# Substitutions in a nanobody against a bacterial DUF2283 domain-containing protein

The nanobody covers a surface of β-strands and connecting loops on its target, a bacterial DUF2283 domain-containing protein. Acidic side chains are plentiful there, interspersed with lysines, tyrosines and aliphatic residues. All structures and binding outcomes here are computed predictions, with no affinity measurements behind them.

Target sequence: MRAKYYQEDDLLVIELVKKAYVEAEKIGSFIVHYDKNKQPVLVEILNASKLLKETSKALPTNLRQSIFSAT

Starting nanobody: DVQLVESGGGLVQAGGSLGLSCAASGTTSSTNTMGWYRQAPGKQREMVATSTSGGSTIYADSAKGRFTISRDNAKNTVYLQMNSLKPEDTAVYYCNYMFYDSNLRFYRYWGQGTQVTVSS

Folding the sequences together gives this model.
Amino acid sequence: MRAKYYQEDDLLVIELVKKAYVEAEKIGSFIVHYDKNKQPVLVEILNASKLLKETSKALPTNLRQSIFSAT
Amino acid sequence: DVQLVESGGGLVQAGGSLGLSCAASGTTSSTNTMGWYRQAPGKQREMVATSTSGGSTIYADSAKGRFTISRDNAKNTVYLQMNSLKPEDTAVYYCNYMFYDSNLRFYRYWGQGTQVTVSS
């Protein structure tokens, strides 16, 4: 699983598996791409910086510090 | 490499309509996603609408019901029909081309942009 952030449009791309995709679906701020067998292969996260900020608040303080203190 | 040529931008009054087109050329793929993004001054570039080669269409909430994306796969061309335009739709509109290659590497290409200005 690989992830890449694109600053110009605040997009986080997550490769779930290394497969080609043929279809896509938007679920909230997520665009899920599927292969020909309806298996999810790639997720685009729109407005990713907001999502990461909000989800980090749900973490216990020690875990959040451990994750975001390590580069 | 993929080259993208946008056209159709311009000045239009609020409530009006405008059609954009974008042709892709170069090392294109039959399996791809093309779409339209926009960037207003001082703001992040944001998705407006995308269309996969398999026929899926996706719209930002701000575009739903007003904009229609379509494509001609034979011409590698994507279109955006924009209706009921508002001043807040004023932005540079960028064509986007995305695909996975045979080595499963993900590529994103951008056009140079076309200005859309909606006056009140």

Numbering is sequential along each chain and follows no antibody scheme. In the starting model, the binder's CDR2 loop lies along the target strand from Val22 to Lys26, its CDR3 loop reaches target Tyr6, Val13, Tyr21 and Leu42, and its framework meets the target loop around Asp9. Each variant is made from, and compared with, the best design so far, called the incumbent.

## Threonine 52 to isoleucine, tyrosine 100 to arginine, phenylalanine 106 to proline

These three substitutions are disfavored by the calculation. In the incumbent, binder Thr52 hydrogen-bonds to the backbone of target Val22, binder Tyr100 contacts target Glu15, Tyr21 and Leu42, and binder Phe106 rests on target Val13 and Leu42. The variant cannot be placed reliably. Losing a hydroxyl at 52 and two aromatic rings may all contribute.

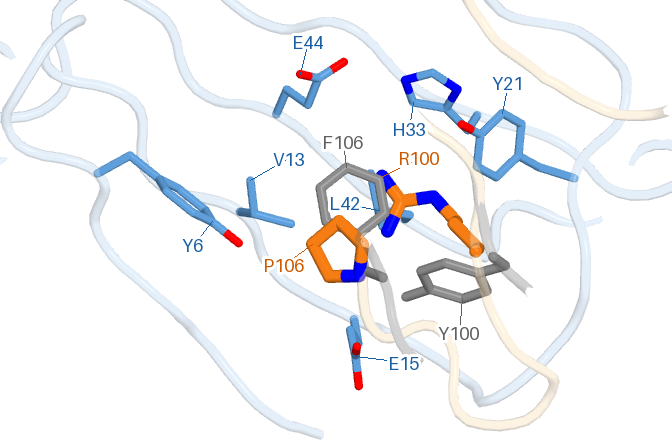
Tyrosine 100 to arginine and phenylalanine 106 to proline, overlaid on the earlier pose, with old side chains gray, new ones orange, and target residues including Val13, Glu15, Tyr21 and Leu42 blue. Each close-up shows one of several predicted models, with close polar atoms joined by dashes; a bond that most other predictions lack is treated as absent in the text.

## Arginine 108 to alanine

Predicted binding is reduced by this CDR3 substitution. Binder Arg108 lies against target Tyr6 and forms a salt bridge with target Asp9. The variant's pose is uncertain, but a methyl group supplies neither the reach nor the charge of arginine, which probably explains the loss.

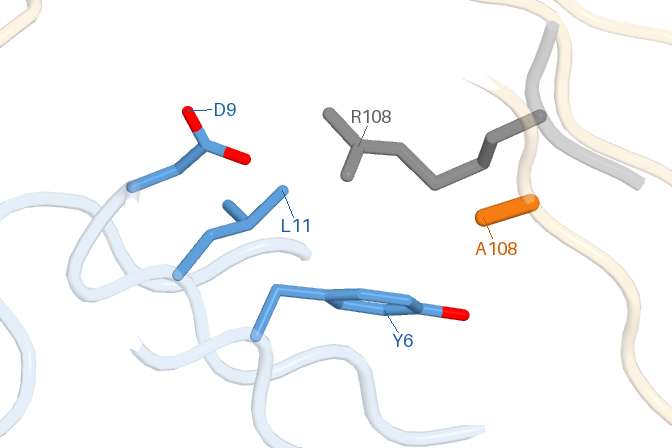
Arginine 108 to alanine, beside target Tyr6, Asp9 and Leu11.

## Tyrosine 100 to valine

With valine at this CDR3 position, predicted binding is essentially unchanged, and the incumbent stays. Binder Tyr100 hydrogen-bonds to target Glu15 and packs against it, Tyr21 and Leu42. Valine keeps only the contact with target Tyr21, which suggests that the ring and its hydrogen bond add little net benefit.

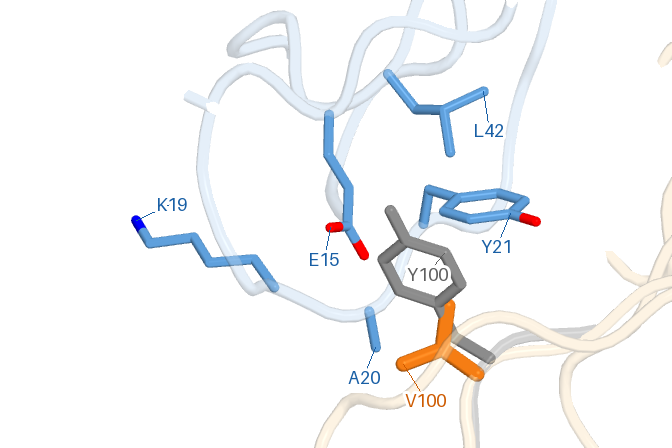
Tyrosine 100 to valine, among target Glu15, Tyr21 and Leu42.

## Glycine 54 to aspartate, isoleucine 58 to valine

This CDR2 pair underperforms in silico. Binder Gly54 only grazes target Val22, while binder Ile58 sits against target Ala24, Glu25, Lys26 and Ile31. No dependable pose emerges for the variant. A new carboxylate near an acidic strand could be unwelcome, but its effect is not separated from that of the shorter side chain at 58.

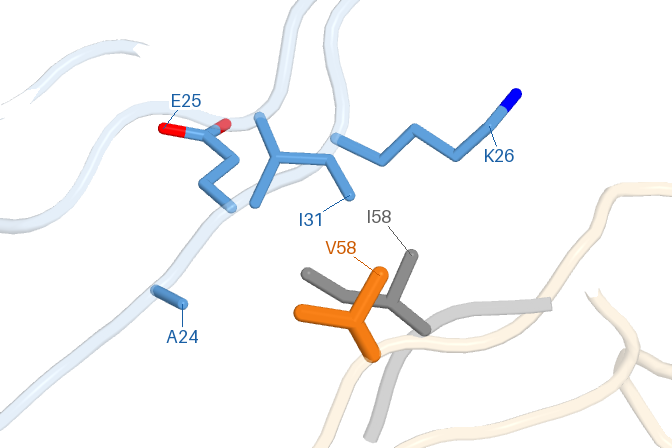
Isoleucine 58 to valine, with target Ala24, Glu25, Lys26 and Ile31.

## Glycine 54 to serine, arginine 108 to leucine

The serine and leucine variant is inferior by the score. Its placement is unresolved, so whether serine extends glycine's faint contact with target Val22 is unknown. Leucine cannot reproduce the salt bridge from binder Arg108 to target Asp9, a deficit it shares with the earlier alanine.

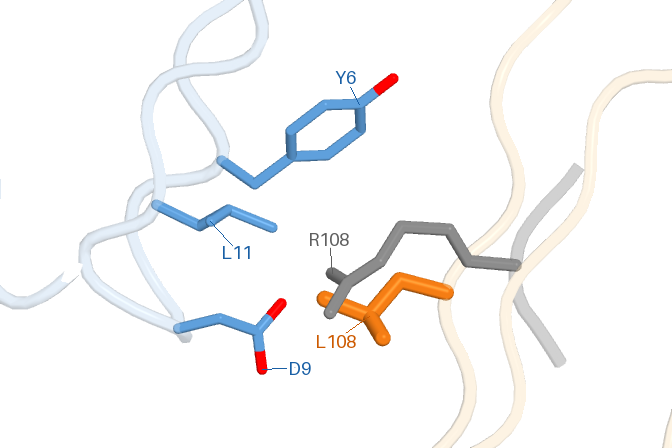
Arginine 108 to leucine, near target Tyr6, Asp9 and Leu11.

## Arginine 105 to aspartate

This charge reversal in CDR3 is predicted to boost binding greatly, and the variant becomes the incumbent. Binder Arg105 has no stable partner, whereas Asp105 forms a salt bridge with target Arg2. Elsewhere, binder Thr33 gains contact with target Tyr21, and binder Tyr100 stops packing against target Glu15.

Although the target is acidic overall, this part of CDR3 lies near its Arg2 and Lys18. The likely explanation is that aspartate turns local repulsion into attraction.

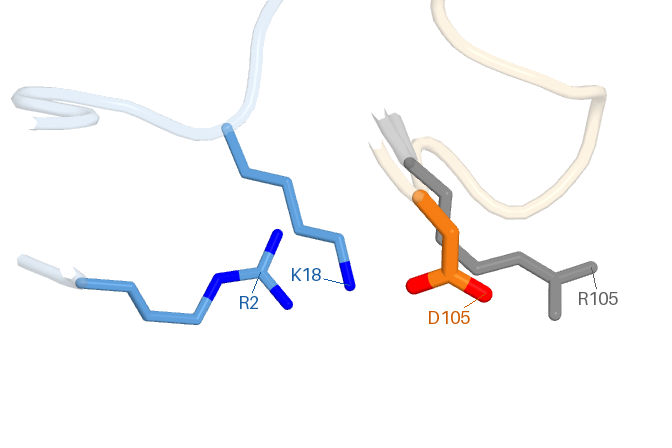
Arginine 105 to aspartate, with target Arg2 and Lys18.

## Threonine 52 to valine, leucine 104 to methionine, phenylalanine 106 to valine

The calculation disfavors this combination. Binder residue 52 trades its hydrogen bond to the target Val22 backbone for packing against target Tyr21. Binder Met104 keeps leucine's contact with target Lys18 and adds Glu15, while binder Val106 meets target Tyr6 in place of Val13 and Leu42.

Binder Asn103 gains a backbone hydrogen bond to target Arg2, but binder Thr33 and Gln44 lose their packing against target Tyr21 and Asp9, respectively. The new contacts apparently fail to repay the losses.

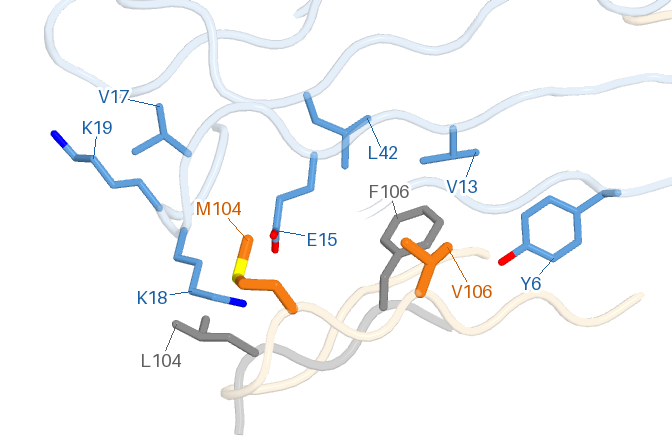
Leucine 104 to methionine and phenylalanine 106 to valine, with target Tyr6, Val13, Glu15, Lys18 and Leu42.

## Isoleucine 58 to glutamine

Predicted binding is sharply reduced by this substitution alone. In the incumbent, binder Ile58 packs against target Glu25, Lys26 and Ile31; the variant has no reliable pose. Glutamate and lysine have hydrocarbon stems beneath their charged tips, so this patch plausibly acts as a nonpolar seat, poorly suited to an amide that needs hydrogen-bond partners.

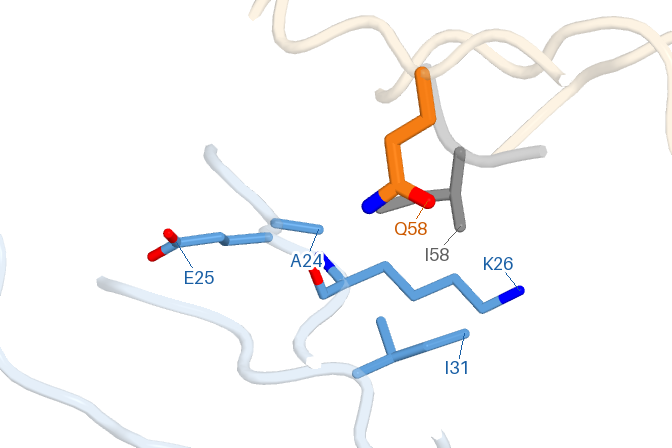
Isoleucine 58 to glutamine, beside target Ala24, Glu25, Lys26 and Ile31.

## Methionine 98 to phenylalanine, phenylalanine 106 to proline

These CDR3 substitutions underperform by a wide margin in silico. Binder Met98 lightly brushes target Tyr21 and Glu44, and binder Phe106 covers target Val13 and Leu42. A rigid ring at 98 might crowd the interface, or proline might distort the loop, but without a trustworthy pose neither idea can be checked.

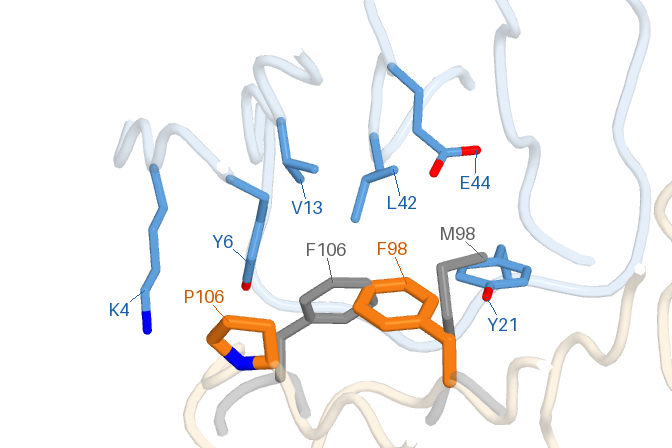
Methionine 98 to phenylalanine and phenylalanine 106 to proline, overlaid on the earlier pose near target Val13, Tyr21, Leu42 and Glu44.

## Serine 56 to glutamate, arginine 108 to lysine

This pair is strongly disfavored by the calculation. Binder Ser56 fits against target Glu23 and Ala24 and hydrogen-bonds to the Ala24 backbone, while binder Arg108 engages target Tyr6 and Asp9. The variant's pose is undetermined. Glutamate would bring like charges together at target Glu23, and lysine keeps arginine's charge without its flat guanidinium group; either could be costly.

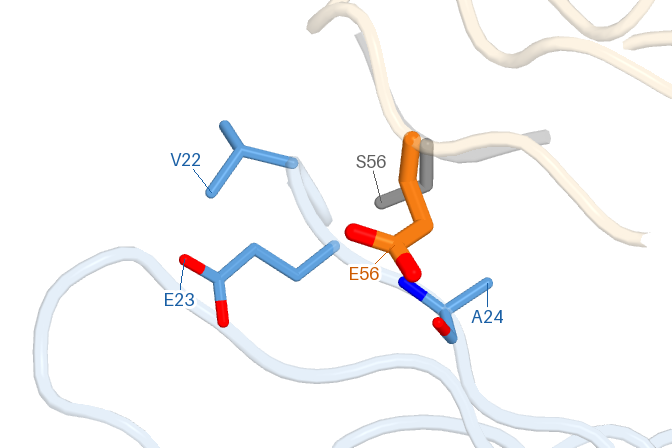
Serine 56 to glutamate, along target Val22, Glu23 and Ala24.

## Isoleucine 58 to valine, phenylalanine 106 to leucine

Predicted binding is improved, and both substitutions are carried forward. Binder Val58 keeps isoleucine's contacts with target Glu25, Lys26 and Ile31 and adds Ala24. Binder Leu106 only skims target Tyr6, Val13 and Leu42, where phenylalanine packs against the latter two.

Binder Thr52 and Met98 now pack against target Tyr21 as binder Thr33 lets go, and binder Trp110 reaches target Glu8. Smaller side chains may allow neighboring residues to settle closer, though neither substitution is isolated. Valine at 58 also occurs in the disfavored Asp54 variant, a reminder that a combination can hide an acceptable substitution.

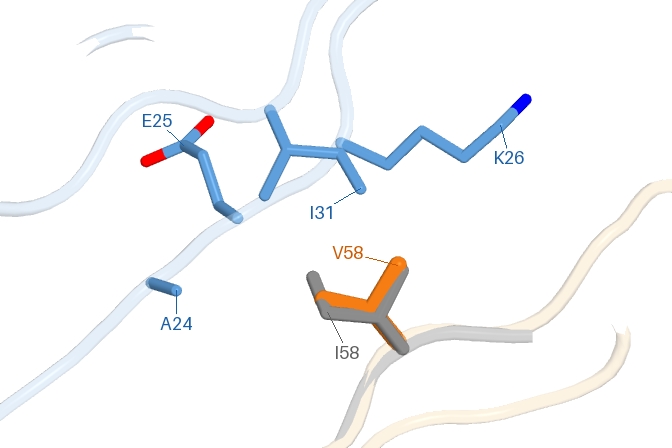
Isoleucine 58 to valine, against target Ala24, Glu25, Lys26 and Ile31.

## Glycine 54 to serine, phenylalanine 99 to leucine, tyrosine 100 to leucine

This variant outperforms the incumbent in silico and replaces it. Where glycine hardly reaches target Val22, binder Ser54 packs against it and hydrogen-bonds to its backbone. Binder residue 99 has no consistent target contact before or after. Binder Leu100 retains tyrosine's contact with target Tyr21 and gives up Leu42.

Binder Leu104 also gains a backbone hydrogen bond to target Lys18 and packing against Lys19 and Ala20, while binder Ser56 loses packing against target Ala24. The benefit could come from the new hydroxyl, a better-seated CDR3, or both.

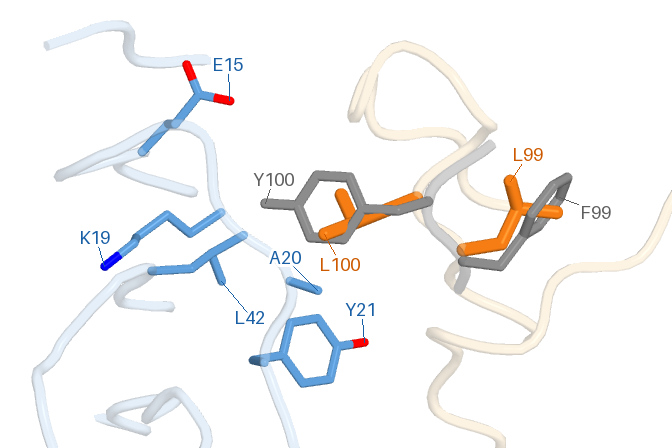
Tyrosine 100 to leucine and phenylalanine 99 to leucine, with target Lys19, Ala20, Tyr21 and Leu42.

## Leucine 100 to valine, leucine 106 to glycine

Shortening both side chains is predicted to diminish binding greatly. Binder residue 100 loses target Tyr21, and residue 106 loses its light contacts with target Tyr6, Val13 and Leu42. Binder Leu104 picks up target Arg2 and Ala3, but in CDR1, Thr31 leaves target Ala20 and Tyr21, and Thr33 loses its backbone hydrogen bond to that tyrosine.

Since valine at 100 is tolerated in the starting design, a loop loosened by glycine is a reasonable suspect, although the background now differs.

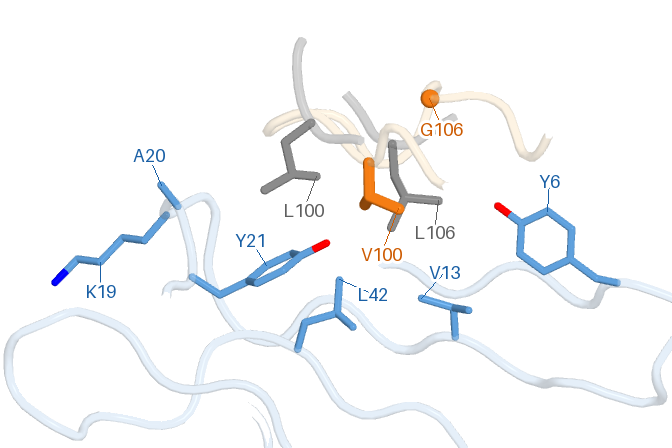
Leucine 100 to valine and leucine 106 to glycine, near target Tyr6, Val13, Tyr21 and Leu42.

## Serine 54 to glycine, valine 58 to alanine, leucine 100 to phenylalanine

By the score, this set is inferior to the incumbent. Binder residues 54 and 52 both lose their hydrogen bonds to the target Val22 backbone, and binder Ala58 keeps only target Lys26 from valine's patch. Binder Phe100 adds target Leu42 to the Tyr21 contact, which seemingly does not offset the weaker CDR2 contacts.

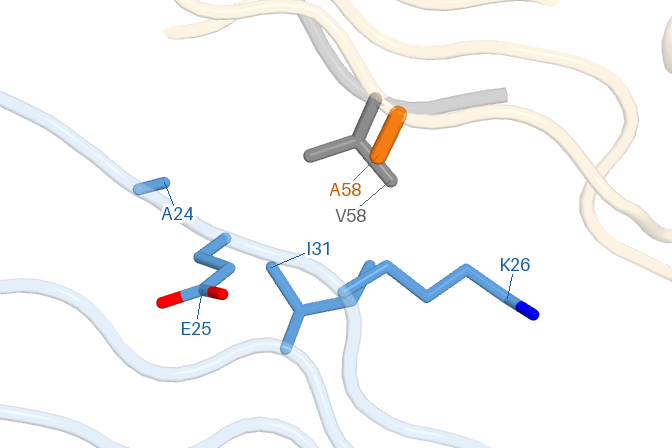
Valine 58 to alanine, with target Ala24, Glu25, Lys26 and Ile31.

## Threonine 31 to isoleucine, valine 58 to asparagine, leucine 106 to phenylalanine

The calculation heavily disfavors these substitutions. Isoleucine at binder position 31 touches target Ala20 and Tyr21 as threonine does, and binder Phe106 firms up the contacts with target Tyr6, Val13 and Leu42. Binder Asn58 gains a hydrogen bond to the target Lys26 backbone but loses target Ala24 and Ile31.

Target Tyr21 also loses its hydrogen bonds with binder Thr33 and its packing with binder Thr52. The earlier glutamine result points toward the amide at 58, without excluding the other substitutions.

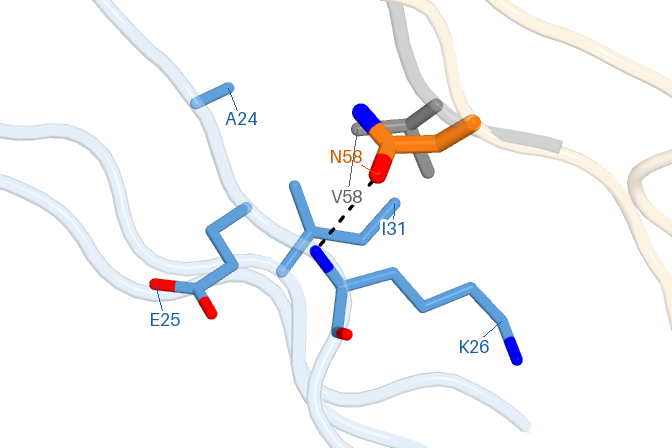
Valine 58 to asparagine, beside target Ala24, Glu25, Lys26 and Ile31.

## Threonine 52 to phenylalanine, leucine 100 to aspartate, asparagine 103 to lysine

Predicted binding is greatly reduced with this trio. Binder residue 52 leaves target Tyr21 and Val22, hydrogen bond included, for target Ala24, Ile31 and His33. Binder Asp100 keeps only a trace of leucine's contact with target Tyr21, and binder residue 103 swaps a marginal contact with target Lys18 for equally faint ones with Val13 and Tyr21.

The pose shifts, and CDR1 loses contacts with target Ala20 and Tyr21. The bulky ring may force that movement, and aspartate is probably a poor replacement for nonpolar packing.

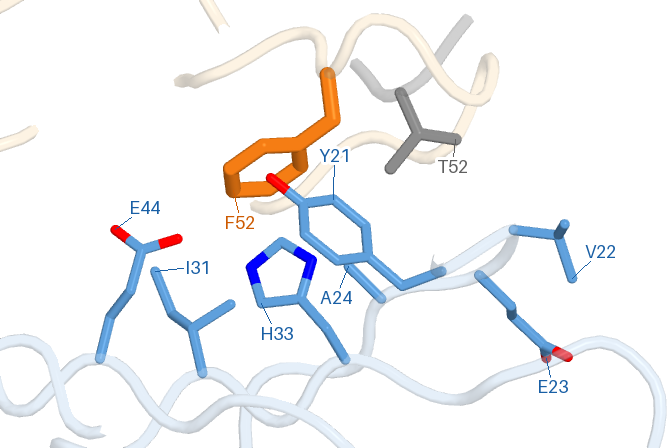
Threonine 52 to phenylalanine, among target Tyr21, Val22, Ala24, Ile31 and His33.

## Threonine 31 to alanine, leucine 104 to glycine, leucine 106 to alanine

This triple truncation is far inferior by the score. In the incumbent, binder Thr31 and Leu104 together cover the target loop from Lys18 to Tyr21, while binder Leu106 grazes target Tyr6, Val13 and Leu42. The variant cannot be positioned with confidence, plausibly because too much packing surface disappears at once.

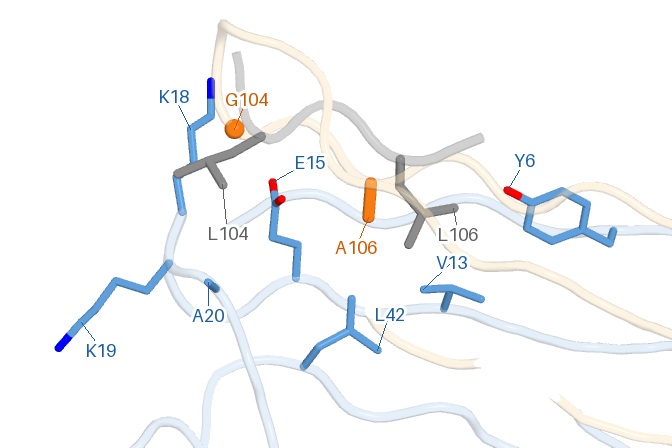
Leucine 104 to glycine and leucine 106 to alanine, with target Tyr6, Val13, Lys18, Lys19, Ala20 and Leu42.

## The final design and what the target wants

The best design, favored far above the start by the calculation, carries glycine 54 to serine, isoleucine 58 to valine, phenylalanine 99 to leucine, tyrosine 100 to leucine, arginine 105 to aspartate and phenylalanine 106 to leucine. Its interface is predicted with confidence.

Final sequence: DVQLVESGGGLVQAGGSLGLSCAASGTTSSTNTMGWYRQAPGKQREMVATSTSSGSTVYADSAKGRFTISRDNAKNTVYLQMNSLKPEDTAVYYCNYMLLDSNLDLYRYWGQGTQVTVSS

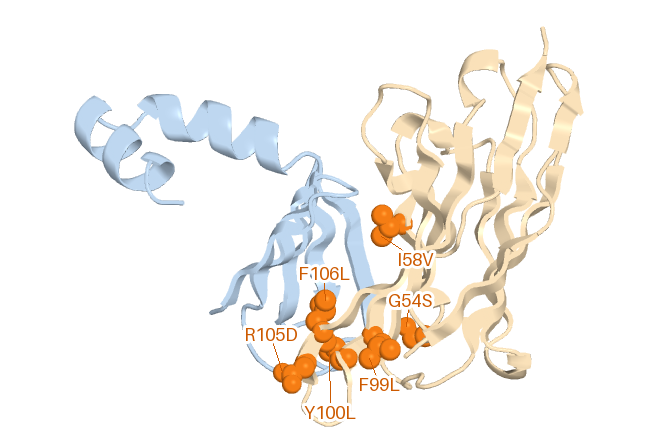
The whole final complex, with the target pale blue, the binder pale orange, and side chains that differ from the start as orange spheres.

The predictions favor matching charge locally. Aspartate at binder position 105 gives the only gain traced to a single substitution, pairing first with target Arg2 and, in the final model, with Lys18. Arginine is preferred at binder position 108, against target Asp9 and Tyr6. The binder framework adds untested support, with Asp61 pairing with target Lys26, and Tyr37, Gln44, Arg45 and Trp110 surrounding target Asp9.

In CDR2, the favored design has small hydroxyl side chains at 52, 54 and 56 that bond to the backbone of target Val22 and Ala24, and a branched nonpolar residue at 58 against target Ile31. Binder Thr31, Thr33, Thr52, Met98 and Leu100 gather around target Tyr21, and binder Leu104 covers the adjoining loop. Leucine suffices at binder positions 100 and 106.

The predictions argue most directly against glutamine at 58, alanine at 108 and arginine at 105. Combined substitutions also suggest avoiding acidic residues at 54, 56 and 100, bulk at 52, proline or very small residues at 106, and changes that pull CDR1 away from target Tyr21.